Fitting a minibinder to the helical face of an HPt domain

The surface in question is a stretch of neighbouring helices with a loop at one edge. It mixes small side chains and hydrophobic patches with polar and charged groups, and it belongs to an HPt domain-containing protein from an unclassified Achromobacter. A 92-residue minibinder covers it with its second and third helices.

Target sequence: MDADEDSSAGSRDRRTRANVFPKAILVAMRQATDASCGVISRALITHDPEAIWRELHALCGGLLSLGSVELAELCKGLQHVLREEGIEVFAGLWPALRAELMETLDALPAAQDDDVSS

Starting binder: DEYIEIIYAFIENQFEVLFRYFANDGIDRRLIRDLYERFSRAFFERFREDDDDDDLSEYLSKAADFIFFLYRVLEALKANADDDDDDDDRRR

This is the structural model for those sequences.
């Protein structure tokens, strides 16, 4: 008879600690990123460059923690445009850059939960 | 490099606050810990590679941004768990 090992489920989750995150975490990351992008879009309407920079800086810092080269380059580009080219140029580019950011995030691979239960 | 221990202590202290708050709200403790371990590892590796001539205040600002984003992710995990409770009829 096969043994039950349910009490060691926490140890199996550690097996998935490579660069690939569990799906539940990636879903939460997408939601957090979308919320931050919404804050940036609203701050553009109120023309508040300090609010835009603070939110962008926080968003990009968190996304860099994912270890994606594509996200890192997008984050650098977003911050560069705002800092070096100004809020008006940033505002013109923002809808396209936001869409590209979300698409890049959506393309990240996810670990599957049922792989641990075998 | 001298600043890394200070930044690490700051992040660990802030994470302890987040962990207690979200674990008590029923978020899976393994997800919270796994998220923190992976995010902090990536942060410190990128932090060292991002070799600007930053002073401690700038490094603390980057660490605070890291914690703030982690908080947003945990809030999203909480929101997803609350939606599942409504479907499961556990309140009845």
């Amino acid at each position: 008879m096969d043994a039950d090992e349910d009490s060691s489920a926490g140890s199996r989750d550690r097996r998935t600690r490579a660069n690939v995150f569990p799906k539940a975490i990636l879903v939460a990351m997408r939601q957090a990123t979308d919320a931050s992008c919404g804050v940036i879009s609203r701050a553009l309407i109120t023309h508040d460059p300090e609010a835009i920079w603070r939110e962008l800086h926080a968003l990009c810092g968190g996304l860099l923690s994912l270890g994606s080269v594509e996200l890192a380059e997008l984050c650098k580009g977003l911050q560069h445009v705002l800092r070096e080219e100004g809020i008006e140029v940033f505002a013109g580019l923002w809808p396209a850059l936001r869409a590209e950011l979300m698409e890049t995030l959506d393309a990240l691979p996810a670990a599957q939960d049922d792989d641990v239960s075998s | 490099d001298e600043y890394i221990e200070i930044i690490y202590a700051f992040i660990e202290n802030q994470f302890e606050v987040l962990f207690r708050y979200f674990a008590n709200d029923g978020i899976d403790r393994r997800l919270i810990r796994d998220l923190y371990e992976r995010f902090s590892r990536a942060f410190f590796e990128r932090f060292r590679e991002d070799d600007d001539d930053d002073d401690l205040s700038e490094y603390l600002s980057k660490a605070a941004d890291f914690i703030f984003f982690l908080y947003r992710v945990l809030e999203a995990l909480k929101a997803n768990a609350d939606d599942d409770d409504d479907d499961d009829d556990r309140r009845r």

At the start, the binder's second helix lays Leu31, Leu35, Arg38 and Phe39 over the target's Phe21, Ile25 and Met29. The third helix brings Phe69 to the target's Gly62 and Val73 to its Ala28, with polar contacts from binder Asp65, Arg72 and Asn80.

All structures here are computed, and every effect on binding is a judgement from the modelled interface, with nothing measured. Changes always refer to the binder. Each variant is built on, and compared with, the best design so far, called the working design.

1. R72V and V73I, both in the third helix, are predicted to impair binding. The binder's Arg72 had a hydrogen bond to target Ser36 and a salt bridge to Glu55, neither of which valine can make. Isoleucine adds bulk where binder Val73 meets target Ala28 and Met29. The variant cannot be placed reliably, so either change could be responsible.

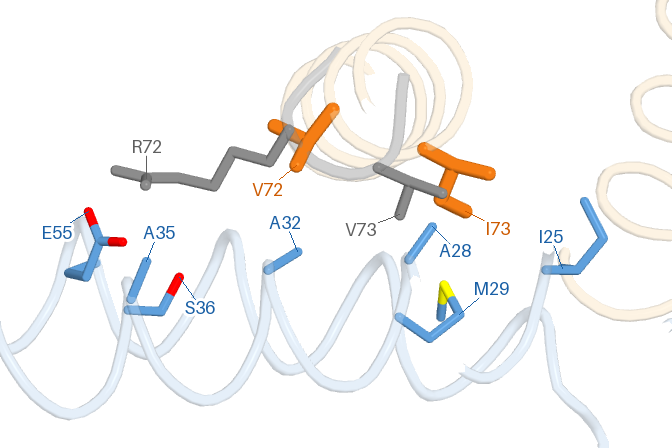
R72V and V73I near target Ala28, Met29, Ser36 and Glu55, with old side chains in gray, new ones in orange and target residues in blue. Dashes in these pictures mark polar contacts in a single prediction; some don't hold up in repeat predictions, and the text doesn't count them.

2. With R46F and V73L, predicted affinity falls. Binder Arg46, in the second helix, only grazed target Leu64, so it had little contact to lose. Leucine reaches further than valine and may crowd target Ala28 and Met29, but that is a guess, since the new complex is too uncertain to read.

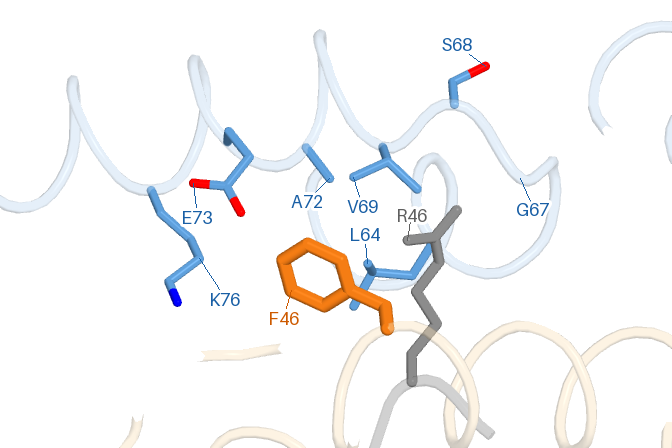
R46F beside target Leu64, Gly67 and Val69.

3. The variant carrying F69I and V73K ranks worse. The binder's Phe69 covered target Ala32, Leu59 and Gly62, a job that probably suits a flat ring better than a branched chain. Lysine at binder position 73 brings a charge to a hydrophobic contact. No dependable binding arrangement emerges to tell these effects apart.

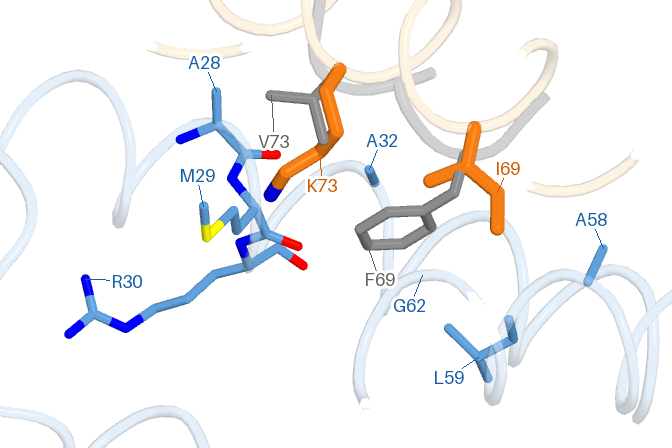
F69I and V73K, laid onto the earlier design's pose, with target Ala28, Met29, Ala32, Leu59 and Gly62.

4. L35F and F43L in the second helix make the modelled interface deteriorate. Binder Leu35 rested against target Ile25, where a ring may fit poorly. Binder Phe43 had no consistent contact with the target, so any cost there could be indirect. The variant's position is uncertain, and the starting sequence remains the working design.

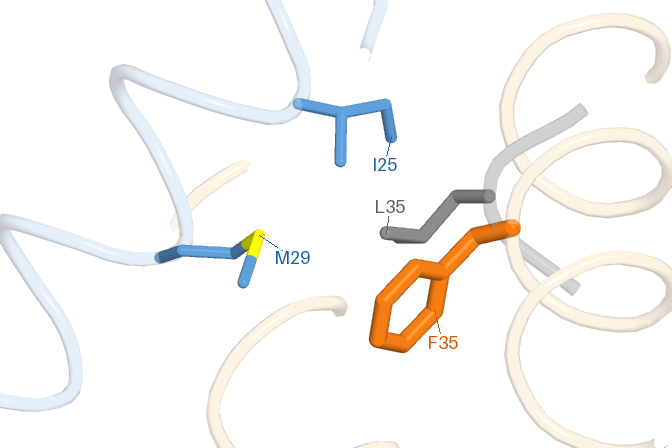
L35F next to target Ile25 and Met29.

5. A42K and S61D together raise predicted affinity by a large margin. Binder Ala42 touched target Ser65, and the longer lysine reaches Leu66. Binder Ser61 had no regular partner, whereas aspartate forms a salt bridge with target Lys76. The binder also shifts: its Phe43 and Lys62 now meet target Leu64 and its Arg46 meets Val69, while its Asp65 leaves Ala58 and its Phe69 leaves Leu59. The new charge pair and extra packing plausibly both help, though neither change is tested alone. Both enter the working design.

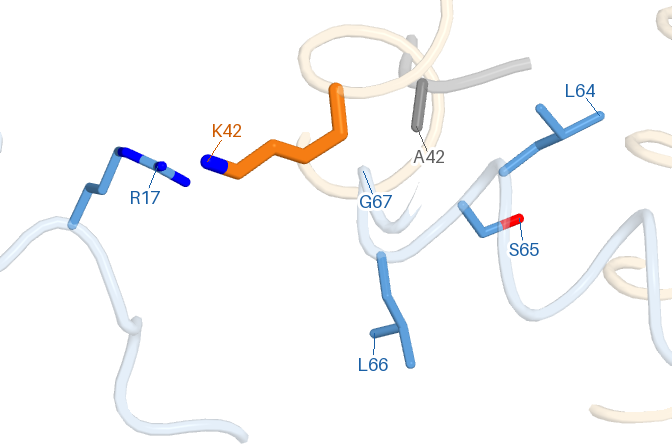
A42K alongside target Leu64, Ser65, Leu66 and Gly67.

6. Predicted affinity is much lower with F39Y and D65T. The binder's Asp65 was hydrogen-bonded to target His57 and paired with Lys76, and threonine lacks the charge for that salt bridge. Tyrosine adds a hydroxyl to a binder ring that lay against target Met29 and Ser65. With no trustworthy placement of the variant, both explanations remain tentative.

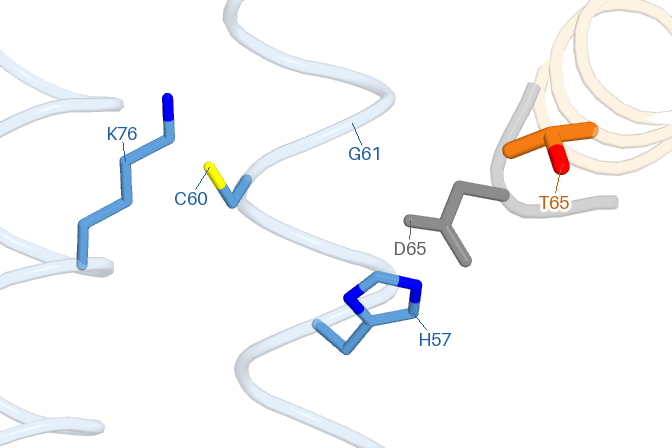
D65T near target His57, Cys60 and Lys76.

7. F43Y and N80P are predicted to impair binding severely. Binder Phe43 lay against target Leu64, which offers no side-chain partner for a hydroxyl. Binder Asn80 hydrogen-bonded to target Gln31, and proline both gives up that side-chain bond and tends to disrupt a helix. The computed complex is too doubtful to show which matters more.

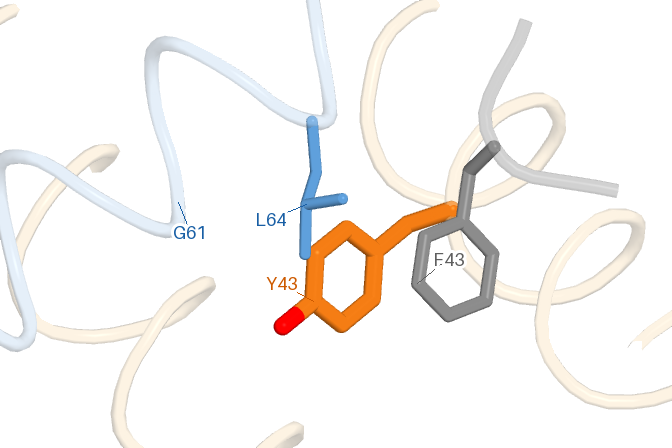
F43Y with target Gly61 and Leu64.

8. K62D and D65G, both in the third helix, rank far worse. Binder position 62 keeps its contact with target Leu64 but trades a salt bridge with Glu73 for one with Lys76. Gly65 merely brushes the target, losing the aspartate's bonds to His57 and Lys76. The binder's Asp61 also loses Lys76, and its Arg46 ends up near that like charge. The new salt bridge apparently cannot repay the network it replaces.

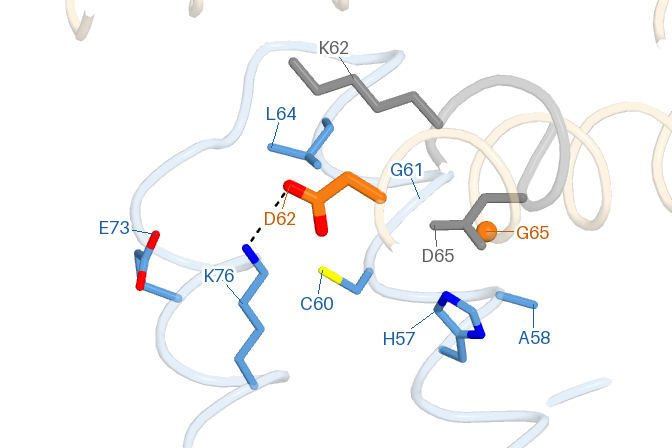
K62D and D65G among target His57, Leu64, Glu73 and Lys76.

9. The modelled interface deteriorates sharply with F39L and D65E. Binder Leu39 keeps target Ser65 and exchanges Met29 for Phe21, while binder Glu65 retains the aspartate's bonds to His57 and Lys76. Elsewhere, binder Arg46 takes over from Phe43 at target Leu64, and binder Lys62 loses its salt bridge to Glu73. Those losses may contribute, but the contacts at the changed positions hardly explain so large a drop.

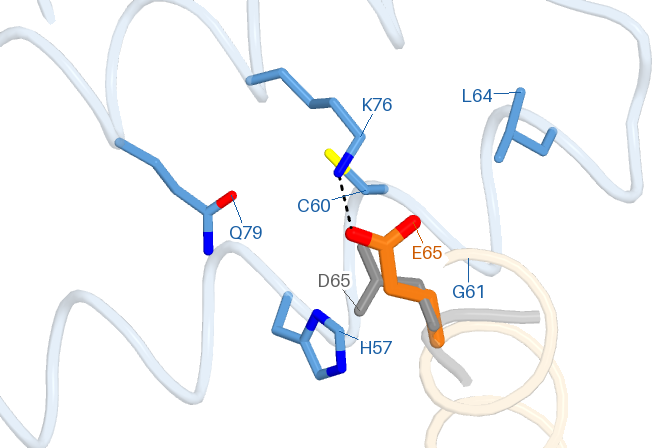
D65E facing target His57, Cys60 and Lys76.

10. R38Y with R41Q sends predicted affinity steeply down. In the second helix, binder Arg38 leaned on target Phe21, and Arg41 had no lasting partner. Both changes remove a positive charge near the target's loop, but no reliable pose results, and the old contacts offer little explanation.

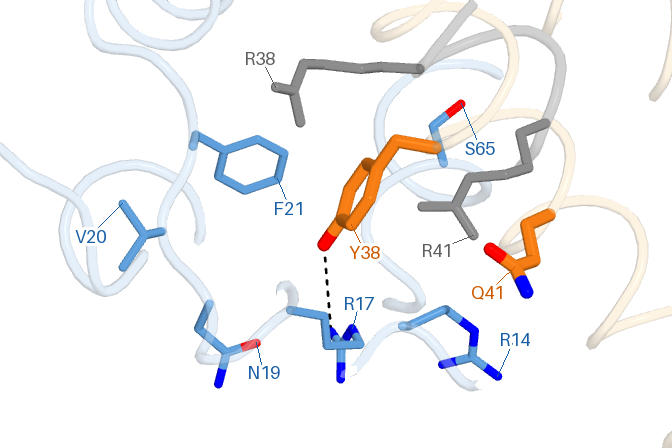
R38Y and R41Q by target Arg17, Asn19, Val20 and Phe21.

11. R38I and F43L rank much worse. Binder Ile38 still touches target Phe21, but Leu43 does not hold the phenylalanine's contact with Leu64. The binder's Lys42, Arg46 and Lys62 also come away from target Leu66, Val69 and Leu64, respectively. Although binder Phe66 gains Leu64 and Phe69 gains Ala58, the pattern suggests that the ring at position 43 helps seat this edge of the interface.

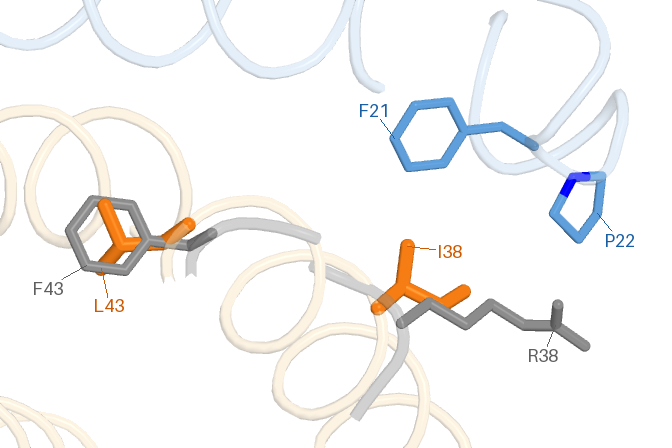
R38I and F43L, with the old binder laid onto the new pose and target Phe21 and Pro22 shown.

12. For R38Y and K42R, predicted affinity is lower. Binder Tyr38 keeps the contact with target Phe21, and binder Arg42 keeps Leu66 while adding Ser65. No partner is lost, so the contacts leave this decline unexplained.

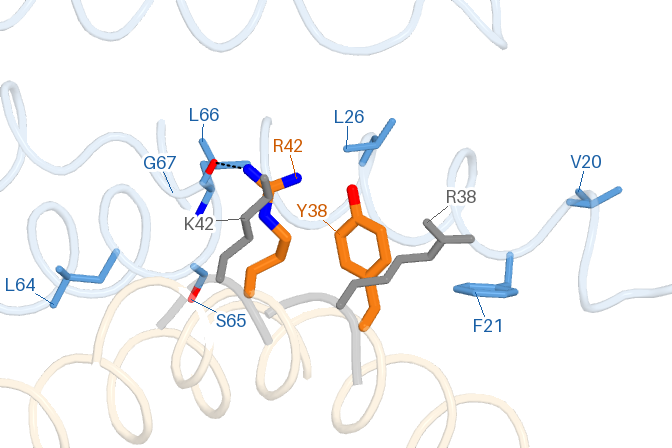
R38Y and K42R near target Phe21, Ser65 and Leu66.

13. L31F and F69M are predicted to impair binding greatly. Binder Leu31 touched target Ile25, and binder Phe69 lay over Gly61 and Gly62. Glycines leave a helix's backbone exposed, and a broad ring may cover it better than flexible methionine. The larger residue at binder position 31 could equally be the problem, as the variant finds no convincing seat.

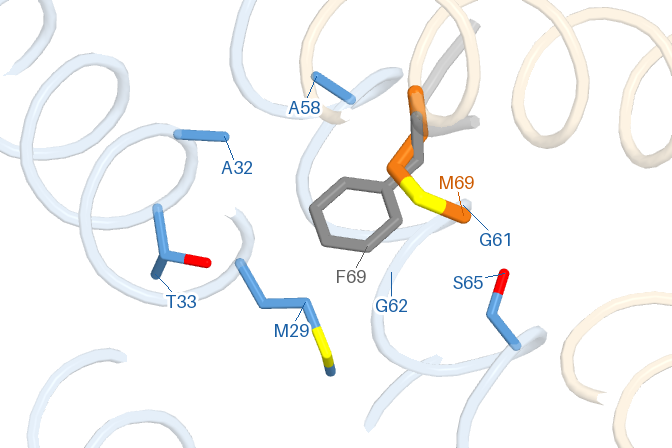
F69M, laid onto the earlier design's pose, with target Met29, Gly61, Gly62 and Ser65.

14. With F39S and R46S, the modelled interface improves. Binder Ser39 keeps target Ser65 and touches Phe21 in place of Met29. Binder Ser46 only skims Leu64 and Val69, giving up the arginine's hydrogen bond to the backbone of target Gly67. Meanwhile, binder Leu31 gains target Ala24. Smaller side chains may let the second helix settle more comfortably, though the contacts do not clearly account for the gain or assign it to one serine. Both join the working design.

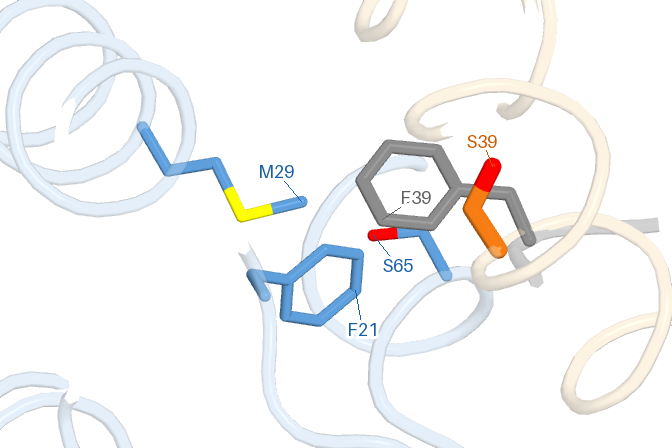
F39S with target Phe21, Met29 and Ser65.

15. R38I and F68D leave predicted affinity about level. In the working design, binder Arg38 hydrogen-bonds to the backbone of target Val20 and lies along Phe21 and Pro22. Isoleucine loses that bond but touches Ala18, Asn19 and Phe21. Binder Phe68 covered target Arg54, His57 and Ala58, whereas aspartate just grazes Ala58, which binder Arg72 now contacts. These contacts seem dispensable, unless the effects cancel. Neither change is kept.

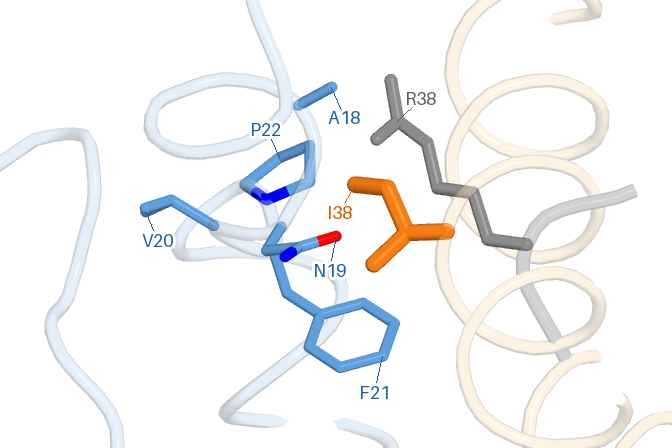
R38I against the target's Ala18, Asn19, Val20, Phe21 and Pro22.

16. A64D and D65G rank worse. Binder Ala64 had no stable contact, and the new Asp64 hydrogen-bonds to target His57, as Asp65 did before. Binder Gly65 bonds to that histidine through its backbone. Binder Phe43 and Phe66 gain contacts, but the binder lets go of target Ala24 at Leu31, Ser65 at Ser39 and Glu73 at Lys62. Reaching His57 is evidently not enough, and glycine may also loosen the helix.

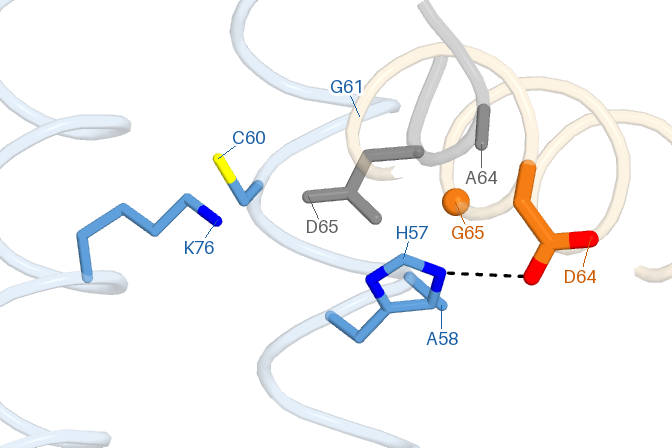
A64D and D65G near target His57, Cys60 and Lys76.

17. Predicted affinity falls heavily with F43Y and V73F. Tyrosine again brings a hydroxyl to the binder's contact with target Leu64, and phenylalanine needs far more room than valine against target Ala28 and Met29. The complex cannot be modelled with confidence, but every longer or bulkier residue tried at binder position 73 has come with a loss.

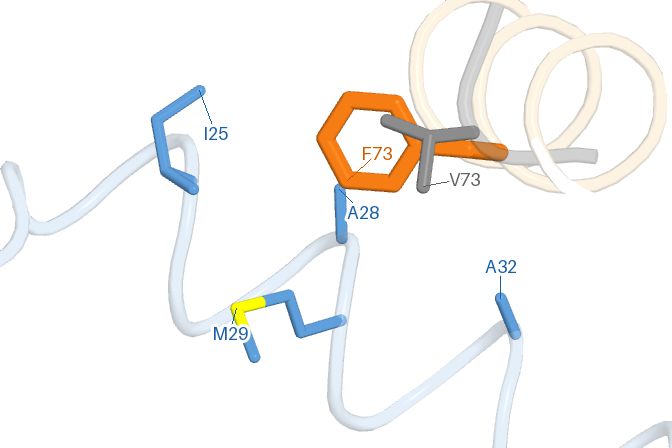
V73F beside target Ile25, Ala28, Met29 and Ala32.

18. R38I and A76V make no appreciable difference to predicted affinity. Binder Ile38 touches target Asn19 and Phe21 without the arginine's hydrogen bond, and binder Lys42 also reaches Phe21. Binder Val76 extends the alanine's contact with target Ala28 to Gln31 and Ala32. There appears to be room for valine, but the pair brings no net benefit and the working design stays as it is.

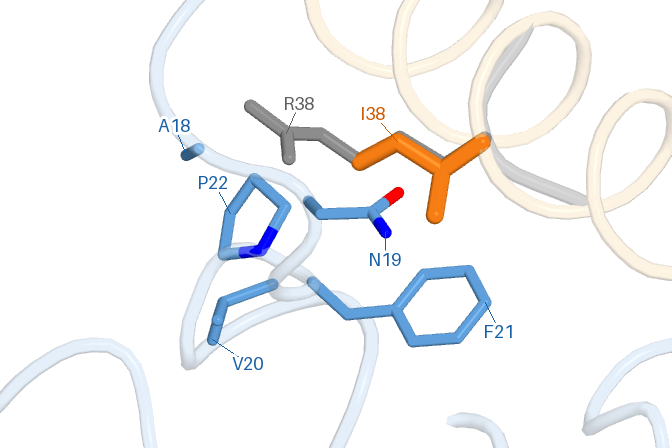
R38I near target Asn19, Val20, Phe21 and Pro22.

The best design overall is variant 14, which carries F39S, A42K, R46S and S61D. It ranks far better than the start, and its interface is predicted with confidence.

Final binder: DEYIEIIYAFIENQFEVLFRYFANDGIDRRLIRDLYERSSRKFFESFREDDDDDDLSEYLDKAADFIFFLYRVLEALKANADDDDDDDDRRR

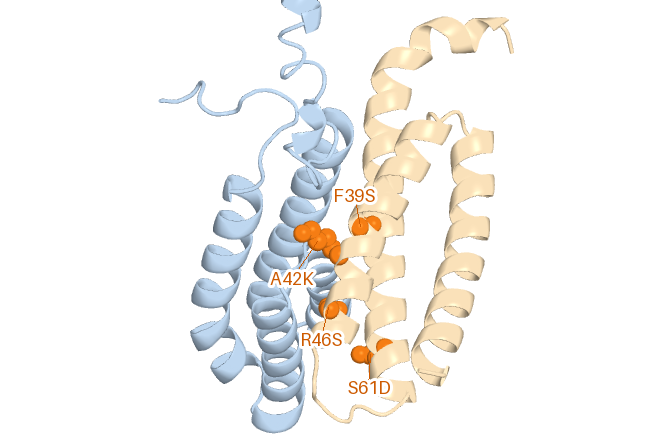
The final complex, with the target in pale blue, the binder in pale orange and side chains that differ from the start as orange spheres.

What does this target want? Because changes came in pairs, the preferences at single positions are inferences. The predictions favor a hydrophobic core on the binder: leucines at 31 and 35 against target Ile25, Phe43 against Leu64, the flat ring of Phe69 over Gly61 and Gly62, and a compact Val73 against Ala28 and Met29.

Around that core, they favor matched polar groups. Binder Asp61 pairs with target Lys76, Lys62 with Glu73, Asp65 with His57, Arg72 with Ser36 and Glu55, and Asn80 with Gln31. On the second helix, the preferred combination is a long Lys42 reaching target Leu66, with small serines at 39 and 46. Binder positions 38, 68 and 76 look more tolerant, although both variants with Tyr38 ranked worse.

The predictions argue against extra bulk or charge at binder position 73, against replacing Phe43, Phe69 or Asp65, and against changes that cost the salt bridge to target Glu73. They also give no reason to add contacts for their own sake, since the final step forward came from making two side chains smaller.